Designing a minibinder for a flavin reductase-like protein

A histidine in an alanine-rich helix marks this site on a flavin reductase-like domain-containing protein from Pseudomonadota. The binder has 70 residues, forming two helices and an aspartate-rich tail. All structures here are predictions, and effects on binding are computed from them rather than measured.

Target: MQTREAFRSAQRRLAATVAVITAGQGEDAVGITATAVTSVSMDPPSLLVCVNRAASLHAVVAATGRFRVTYLRADQPEVARSFSGGRPQAERFGSAGWRLDGDGGPALDEALAACVCELEEAVDFGTHTIFVGRVAQAETGDGRPLLYCDGVFGELAA

Starting binder: MTKEEKIESQIKKLVRAYRLFERGLRNGDKVSPKSLRLLEKSFLQNLAKLIALINGDDDDDDDDDIAFFD

Predicted starting complex, target first:
């Protein structure tokens, strides 16, 4: 109990880049806002994401074997917020800028960066699955990263 | 969210997870054993979460659902 609360408090102190992880197409499209994304290797290019097994994203990635990681710009905190709460998945993509036919999952116009991933490995631990994705395609855009720290969206200082 | 709203949201998640798992079972030649196991885990965890919400045992809400620990 005390360790769990102390860990949560410690983890909230860490500044993290904000991403949206998407999967599926059309009416099956889902997404979550996440900070548990990290690079793994350059050979092959790879990253991992940590996904709660109860999240709709988990089941869709398990079914398709593909997902997209979209890194947000500092001026896009409302995109991050659109995946909060209990809103239906279709409403989460309703703002302008999402194309539901993107490879690996819905694609955001004007993102900081994006990676299309093929699922290579899945490791279960606790309540989450670690999905290791091989990066099939990557692209970068303009801007500076959106950060999250202590429950607040932020940005890099100039 | 109210308890009722949490239960409704969780039912939607469970139904989606069930559909994907059931579809995977029907199309077993097209879905790897690994994918089927992941789909099963997603379904079972969503079922367990719904039961906990109904019983009032789940205090694991998503107040900070943007963070890793939600």
């Amino acid at each position: 109990m005390q360790t769990r609360e102390a860990f949560r408090s410690a983890q909230r102190r860490l500044a993290a880049t904000v991403a949206v992880i998407t999967a599926g197409q059309g009416e099956d499209a889902v997404g979550i806002t996440a900070t548990a994304v990290t690079s793994v290797s350059m050979d092959p290019p790879s990253l991992l994401v940590c996904v709660n097994r109860a999240a709709s994203l988990h089941a869709v990635v398990a079914a398709t074997g593909r997902f997209r990681v979209t890194y947000l710009r500092a001026d896009q905190p409302e995109v991050a917020r659109s995946f909060s709460g209990g809103r239906p998945q279709a409403e989460r993509f309703g703002s302008a800028g999402w194309r539901l036919d993107g490879d690996g999952g819905p694609a955001l116009d004007e993102a900081l960066a994006a990676c299309v991933c093929e699922l290579e490995e899945a490791v279960d631990f606790g309540t989450h699955t670690i999905f290791v994705g091989r990066v099939a395609q990557a692209e970068t855009g303009d801007g500076r990263p959106l950060l999250y720290c202590d429950g607040v969206f932020g940005e890099l200082a100039a | 969210m109210t308890k009722e709203e949490k239960i409704e949201s969780q039912i939607k998640k469970l139904v989606r997870a069930y559909r994907l798992f059931e579809r995977g079972l029907r199309n077993g030649d097209k879905v790897s054993p690994k994918s089927l196991r992941l789909l099963e885990k997603s379904f079972l965890q969503n079922l367990a979460k719904l039961i906990a919400l109904i019983n009032g045992d789940d205090d694991d809400d998503d107040d900070d659902d943007i963070a890793f620990f939600d």

Every mutation is in the binder, and each design is compared with its parent, the best design so far.

1. What happens with glutamine in place of Lys41 and phenylalanine in place of Asp70? The design ranks better and becomes the parent. On the second helix, Gln41 replaces a salt bridge to target Asp124 with a hydrogen bond. At the tail's tip, where aspartate had no steady contact, Phe70 packs against target Phe7, Arg8, Gln11 and Arg12. That added packing plausibly helps, though the pose also shifts.

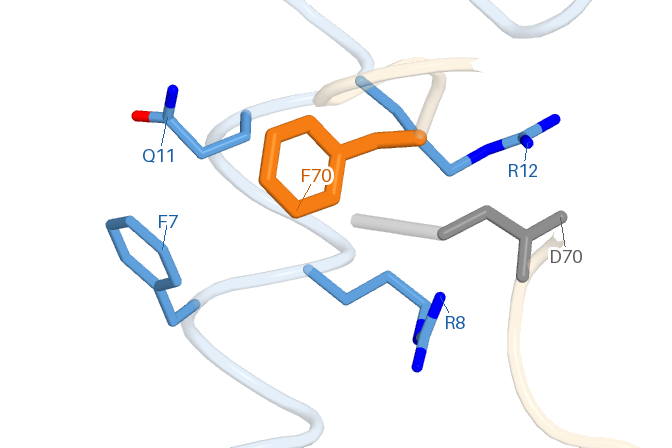
Phenylalanine in place of Asp70 near target Phe7, Arg8, Gln11 and Arg12, with the old binder overlaid on the new pose (old side chain gray, new orange, target blue). These views use one predicted model apiece and draw its polar contacts as dashes; the discussion ignores those that don't recur across predictions.

2. How does the tail fare with glutamate in place of Phe68 and isoleucine in place of Phe69? Computed binding goes down. Phe68 lay against target Ala36, Cys50 and His128, whereas Glu68 reaches only His128. Ile69 leaves the patch around target Ala34 and Tyr148 for Gln11. Losing both rings together seems to unseat the tail.

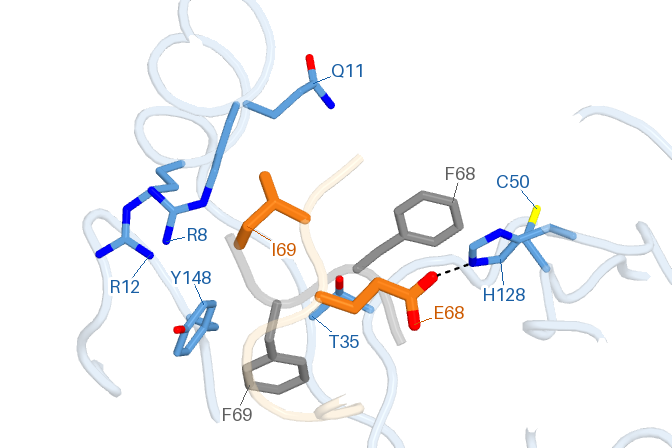
Glutamate in place of Phe68 and isoleucine in place of Phe69, with target Gln11, Cys50, His128 and Tyr148.

3. What about phenylalanine in place of Arg23, glycine in place of Asp64 and glutamate in place of Phe68? This ranks worse. Arg23, on the first helix, only grazed target Asp28, but Asp64 packed against target Ala54 and Phe68 against Cys50 and its neighbors. None of the replacements holds a steady contact, which suggests a loosened tail.

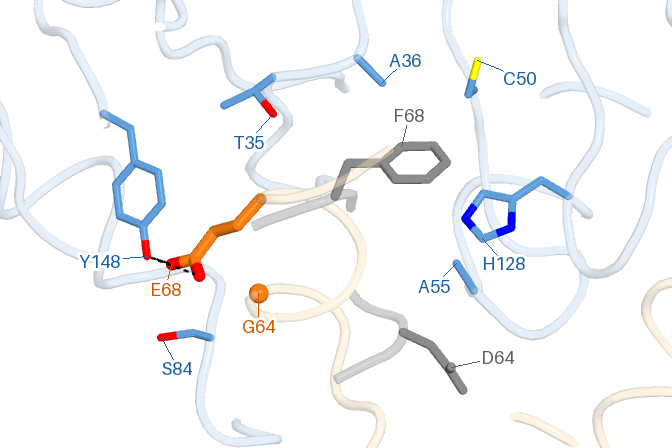
Glutamate in place of Phe68 and glycine in place of Asp64, with target Ala55, Cys50 and His128.

4. What follows from serine in place of Leu38, aspartate in place of Gln41 and serine in place of Asp65? The design ranks far worse and cannot be placed reliably. Leu38 covered target His58, Ala62, Ala122 and Phe131, Gln41 bonded to target Asp124, and Asp65 paired with target Arg92. Lost nonpolar packing, repulsion between acids and a broken salt bridge could each contribute.

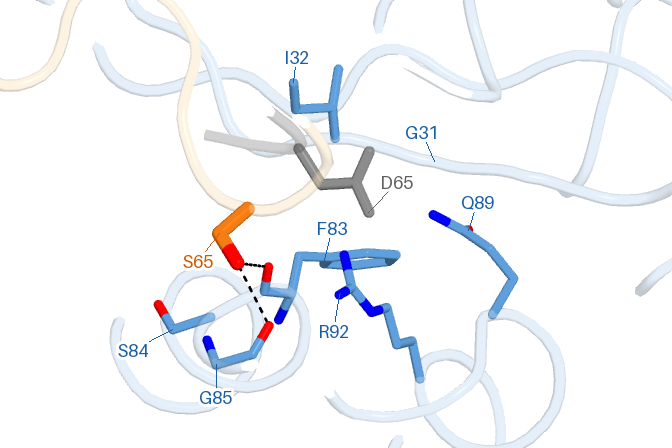
Serine in place of Asp65, with target Ile32, Gln89 and Arg92.

5. What does aspartate in place of Ser42 do alone? It is predicted to weaken binding greatly, leaving the pose uncertain. Ser42, on the second helix, fits against target His58 and Ala59 and hydrogen bonds to the backbone of target Arg53. A larger, charged group probably cannot be buried there.

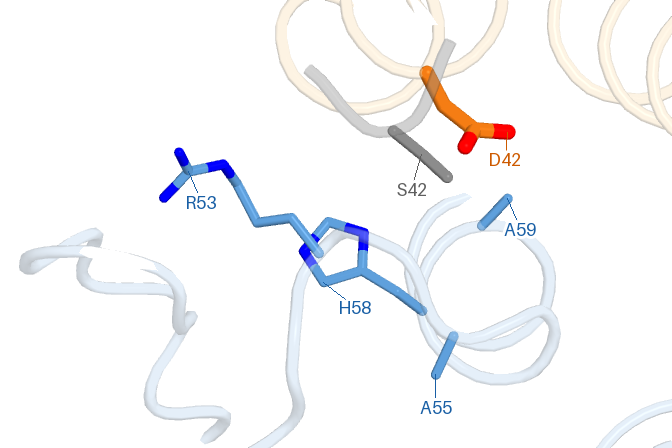
Aspartate in place of Ser42, with target Arg53, His58 and Ala59.

6. And alanine in place of Leu39, lysine in place of Ile66 and aspartate in place of Phe68? Computed binding falls steeply, with no dependable pose. The original side chains lay against target Ala59, Ala62 and Ala63, against Ser84, and against Cys50 and His128, respectively. Stripping nonpolar surface from helix and tail together may be too much.

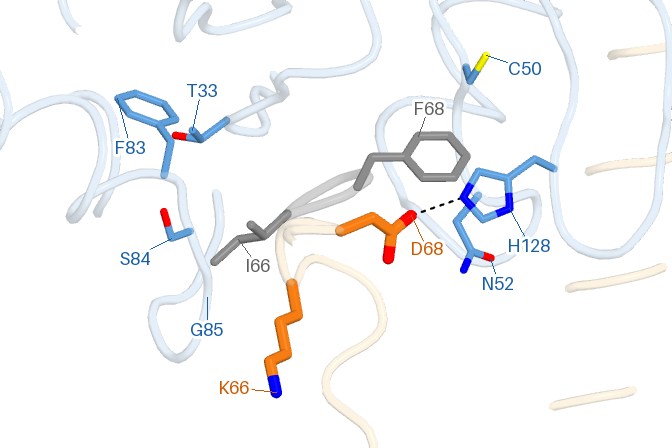
Aspartate in place of Phe68 and lysine in place of Ile66, with target Cys50, Ser84 and His128.

7. How do arginine in place of Lys13, tyrosine in place of Gln41 and tyrosine in place of Phe69 compare? They give a poorer predicted binder whose placement is unclear. Lys13 hardly met the target. Tyr41 might disturb the bond to target Asp124, or the hydroxyl of Tyr69 might suit the patch around target Val18 and Phe153 badly, but neither explanation is isolated.

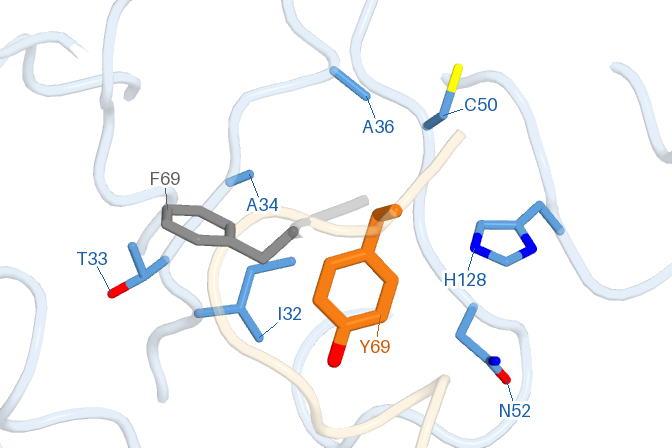
Tyrosine in place of Phe69, overlaid on the parent's pose, with target Thr33, Ala34 and Ala36.

8. What is the effect of alanine in place of Gln45? It is predicted to strengthen binding and is carried forward. Both side chains pack against target Arg53 and Ala54, so the contacts do not explain the gain. Alanine may favor the second helix or fit at less cost in flexibility.

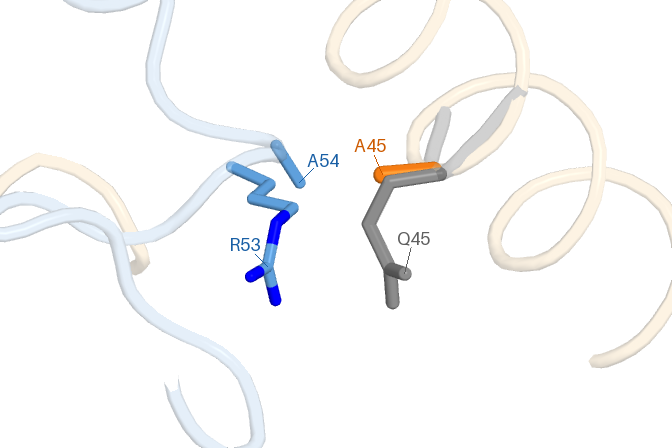
Alanine in place of Gln45, with target Arg53 and Ala54.

9. What about glutamate in place of Lys49? The rank is about the same, and the parent stays. The pose shifts, but either residue merely brushes target Ala54, so charge at this end of the second helix seems unimportant.

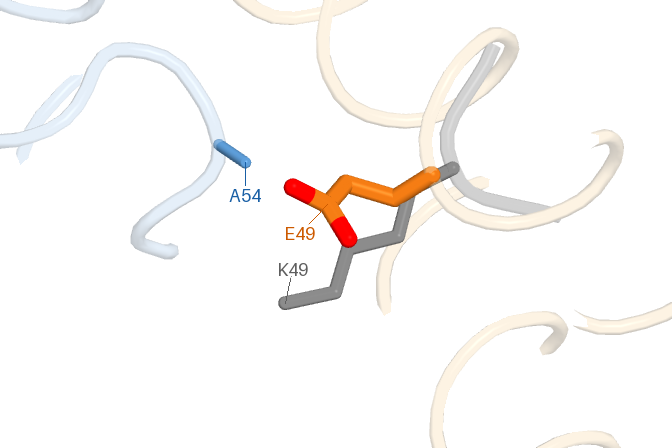
Glutamate in place of Lys49, with target Ala54.

10. What comes of phenylalanine in place of Lys34, glutamate in place of Ile66 and isoleucine in place of Phe69? Computed binding holds roughly level, and the parent is kept. Phe34 swaps a hydrogen bond to the backbone of target Glu120 for packing on Leu119, Glu121 and Ala122. Glu66 still meets target Ser84, while Ile69 keeps Thr33, Ala34 and Tyr148 but loses Val18, Thr35 and Phe153. Gains and losses may cancel.

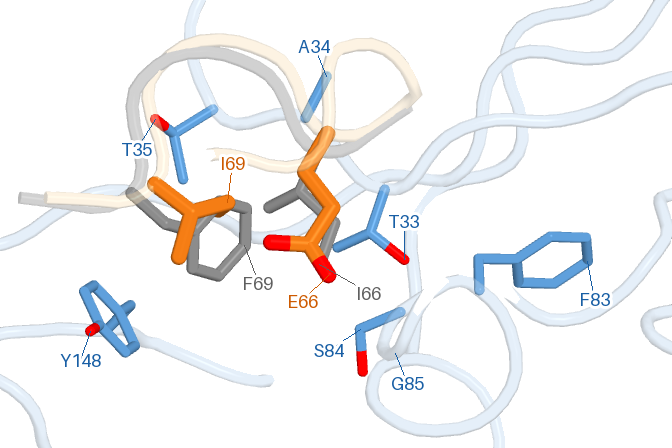
Isoleucine in place of Phe69 and glutamate in place of Ile66, with target Ala34, Ser84 and Tyr148.

11. How does proline in place of Asp58 fare? It ranks alongside the parent and is not adopted. Neither residue at this early tail position makes steady contact with the target.

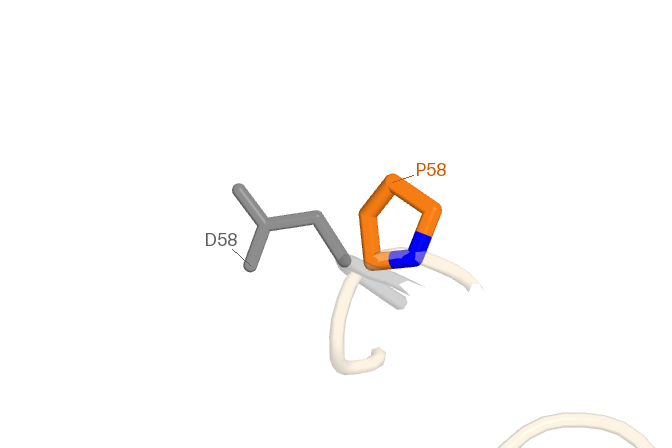
Proline in place of Asp58, with no target residue near enough to draw.

12. And serine in place of Ile66? Predicted binding is essentially unchanged, so the parent remains. Isoleucine packed on target Ser84, whereas serine only skims it and nearby Ile32, Thr33 and Phe83. Bulk here appears dispensable.

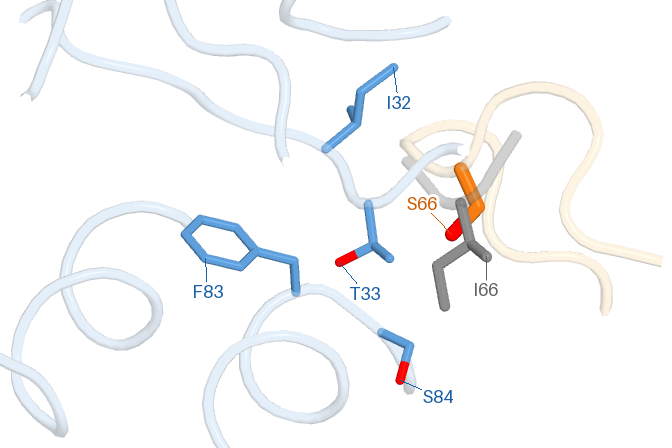
Serine in place of Ile66, with target Ile32, Thr33, Phe83 and Ser84.

13. What happens with valine in place of Leu38 and alanine in place of Phe70? The design ranks lower, and its pose shifts. The shorter Val38 keeps target His58, Ala62 and Phe131 but misses Ala122. Ala70 gives up the hold on target Arg8, Gln11 and Arg12. Either loss of packing could be responsible.

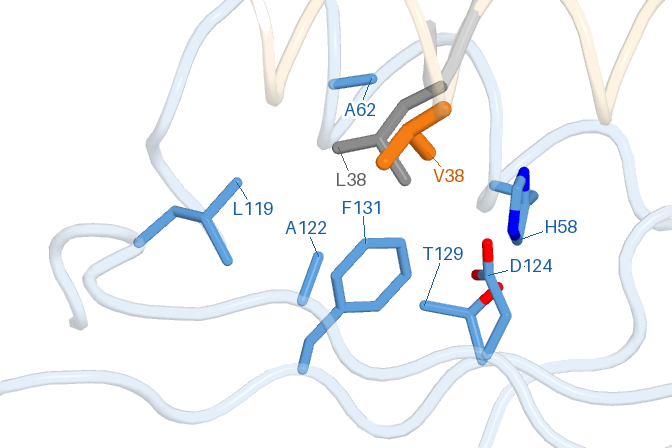
Valine in place of Leu38, with target His58, Ala62, Ala122 and Phe131.

14. What about tyrosine in place of Ser9, glycine in place of Ile66 and isoleucine in place of Phe69? Computed binding goes up, making this the parent. From the first helix, Tyr9 packs on target Gly86, which serine scarcely reached, and hydrogen bonds to Arg92. Gly66 touches little, and Ile69 retains target Ala34, Thr35 and Tyr148. The tyrosine's longer reach is a plausible cause, but it is not tested alone.

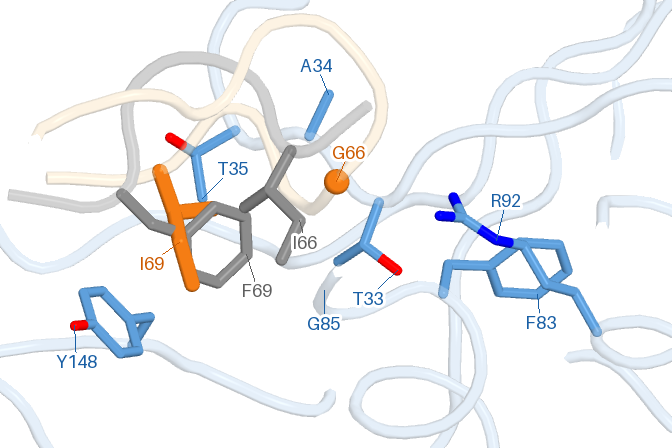
Isoleucine in place of Phe69 and glycine in place of Ile66, with target Ala34, Thr35, Phe83 and Tyr148.

15. What results from phenylalanine in place of Lys13, glutamate in place of Phe68 and serine in place of Phe70? This is a poorer predicted binder. Phe13 cannot supply the lysine's hydrogen bond to the backbone of target Ala54, and Ser70 loses the packing on target Phe7, Arg8 and Gln11. Glu68 stays seated, bonding to target His128 and the Asn52 backbone, so the other two mutations look the likelier causes.

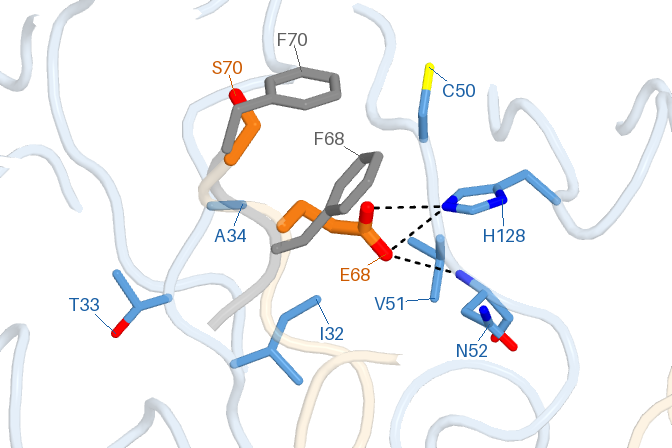
Glutamate in place of Phe68 and serine in place of Phe70, with target Thr33, Asn52 and His128.

16. How do arginine in place of Lys6, threonine in place of Leu39 and glutamate in place of Phe68 fare? The design ranks higher and becomes the parent. Position 6 has no steady contact either way, and Thr39 keeps target Ala62 and Ala63 while releasing Ala59. Glu68 trades ring packing for hydrogen bonds to target His128 and the Asn52 backbone, preserving backbone pairing with Thr33 and Thr35. Given its earlier showings, glutamate seems to depend on the surrounding sequence, and it cannot take sole credit.

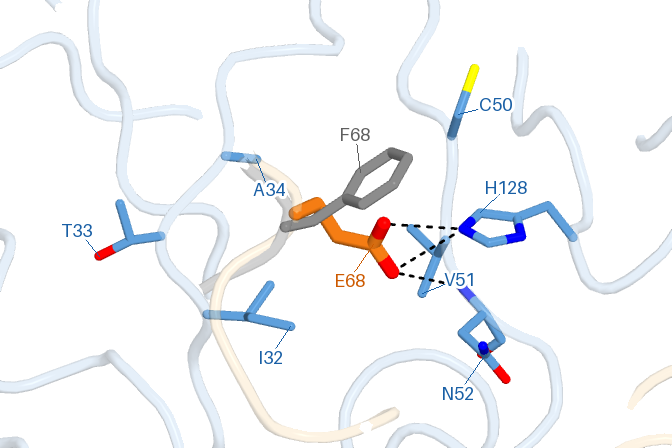
Glutamate in place of Phe68, with target Thr33, Ala34, Asn52 and His128.

17. What about phenylalanine in place of Met1, aspartate in place of Arg37 and isoleucine in place of Leu38? Computed binding drops sharply. Phe1 packs on target Gly86, which methionine only brushed, and Ile38 keeps the leucine's partners. Asp37 loses the arginine's salt bridge to target Asp124 and may repel that acid, making it the leading suspect.

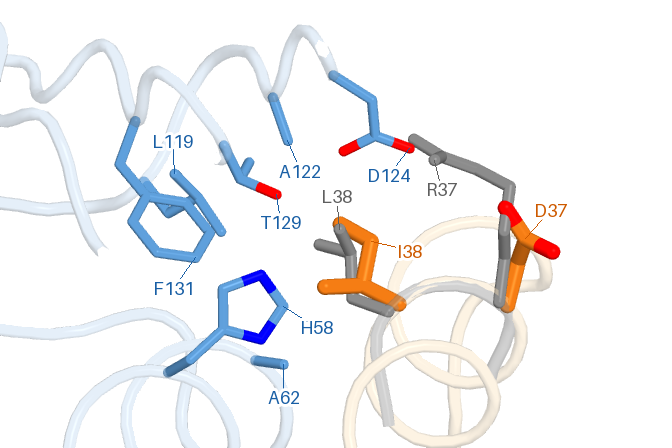
Isoleucine in place of Leu38 and aspartate in place of Arg37, with target Ala122, Asp124 and Phe131.

18. What follows from phenylalanine in place of Tyr9, isoleucine in place of Asp64 and glutamate in place of Asp65? It ranks worse. Lacking the hydroxyl, Phe9 loses target Arg87, while Ile64 leaves target Asn52 and Ala54. The longer Glu65 still bonds to target Ser56 but no longer to Gln89. These polar contacts seem to need a precise fit.

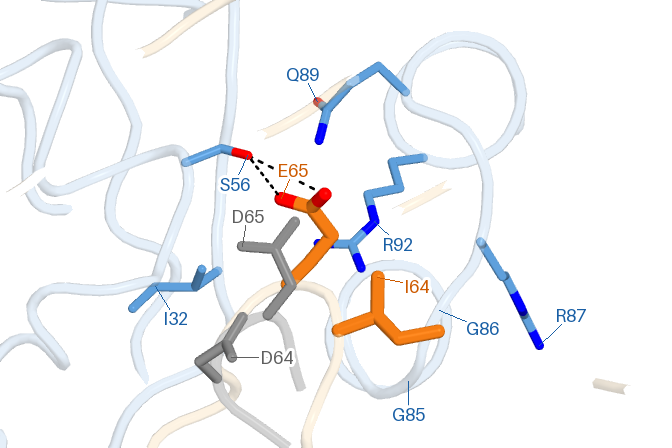
Glutamate in place of Asp65 and isoleucine in place of Asp64, with target Ser56, Gln89 and Arg92.

19. What happens with alanine in place of Gly24, proline in place of Asp61 and proline in place of Ala67? The result is a better predicted binder, and it is kept. Position 24 stays clear of the target, Pro61 forfeits a salt bridge to target Arg8, and Pro67 keeps Thr33 but not Ser84. Binder Asp63 and Asp64 gain hydrogen bonds to target Asn52 and Gly86, respectively. The prolines may stiffen the tail in a useful shape, and alanine may steady the first helix.

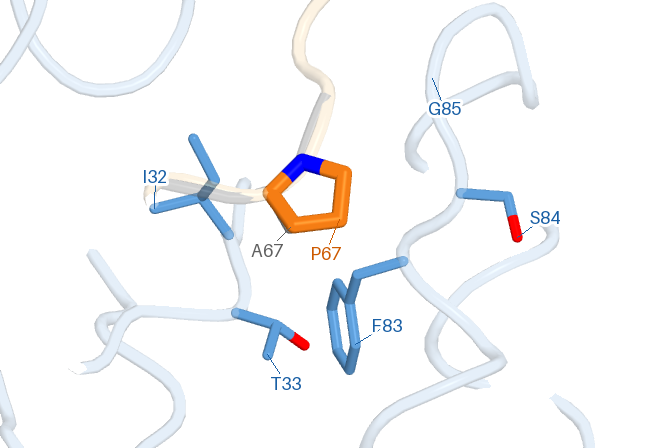
Proline in place of Ala67, with target Ile32, Thr33 and Ser84.

Design 19 is the best overall, ranking far above the start with a confidently predicted interface.

Final binder: MTKEERIEYQIKKLVRAYRLFERALRNGDKVSPKSLRLTEQSFLANLAKLIALINGDDDDPDDDDGPEIF

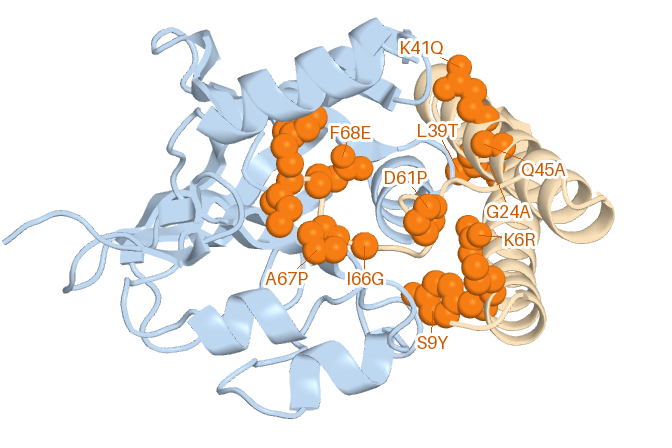
The final complex, with the target pale blue, the binder pale orange and side chains changed from the start as orange spheres.

The predictions favor a close-fitting second helix: leucine at binder position 38 against target Ala62, Ala122 and Phe131, a small uncharged serine at 42 beside target His58, and alanine at 45. Arg37 and Gln41 offer complementary partners to target Asp124. On the first helix, Tyr9 and Lys13 bond to the target backbone, Arg16 and Arg19 pair with target Asp28, and Leu20 covers target Ala59, Val60 and Ala63.

In the tail, they favor Asp65 for hydrogen bonds to target Ser56 and Gln89, and backbone pairing from position 68 to target Thr33 and Thr35, with glutamate suitable when it reaches Asn52 and His128. Position 69 takes a nonpolar side chain against target Tyr148, and 70 a phenylalanine against target Phe7 through Arg12. Binder positions 49, 58 and 66 appear tolerant.

The clearest thing to avoid is aspartate at 42. Acids facing target Asp124 and smaller side chains at 38 or 70 also look unfavorable, though that evidence comes from combined mutations.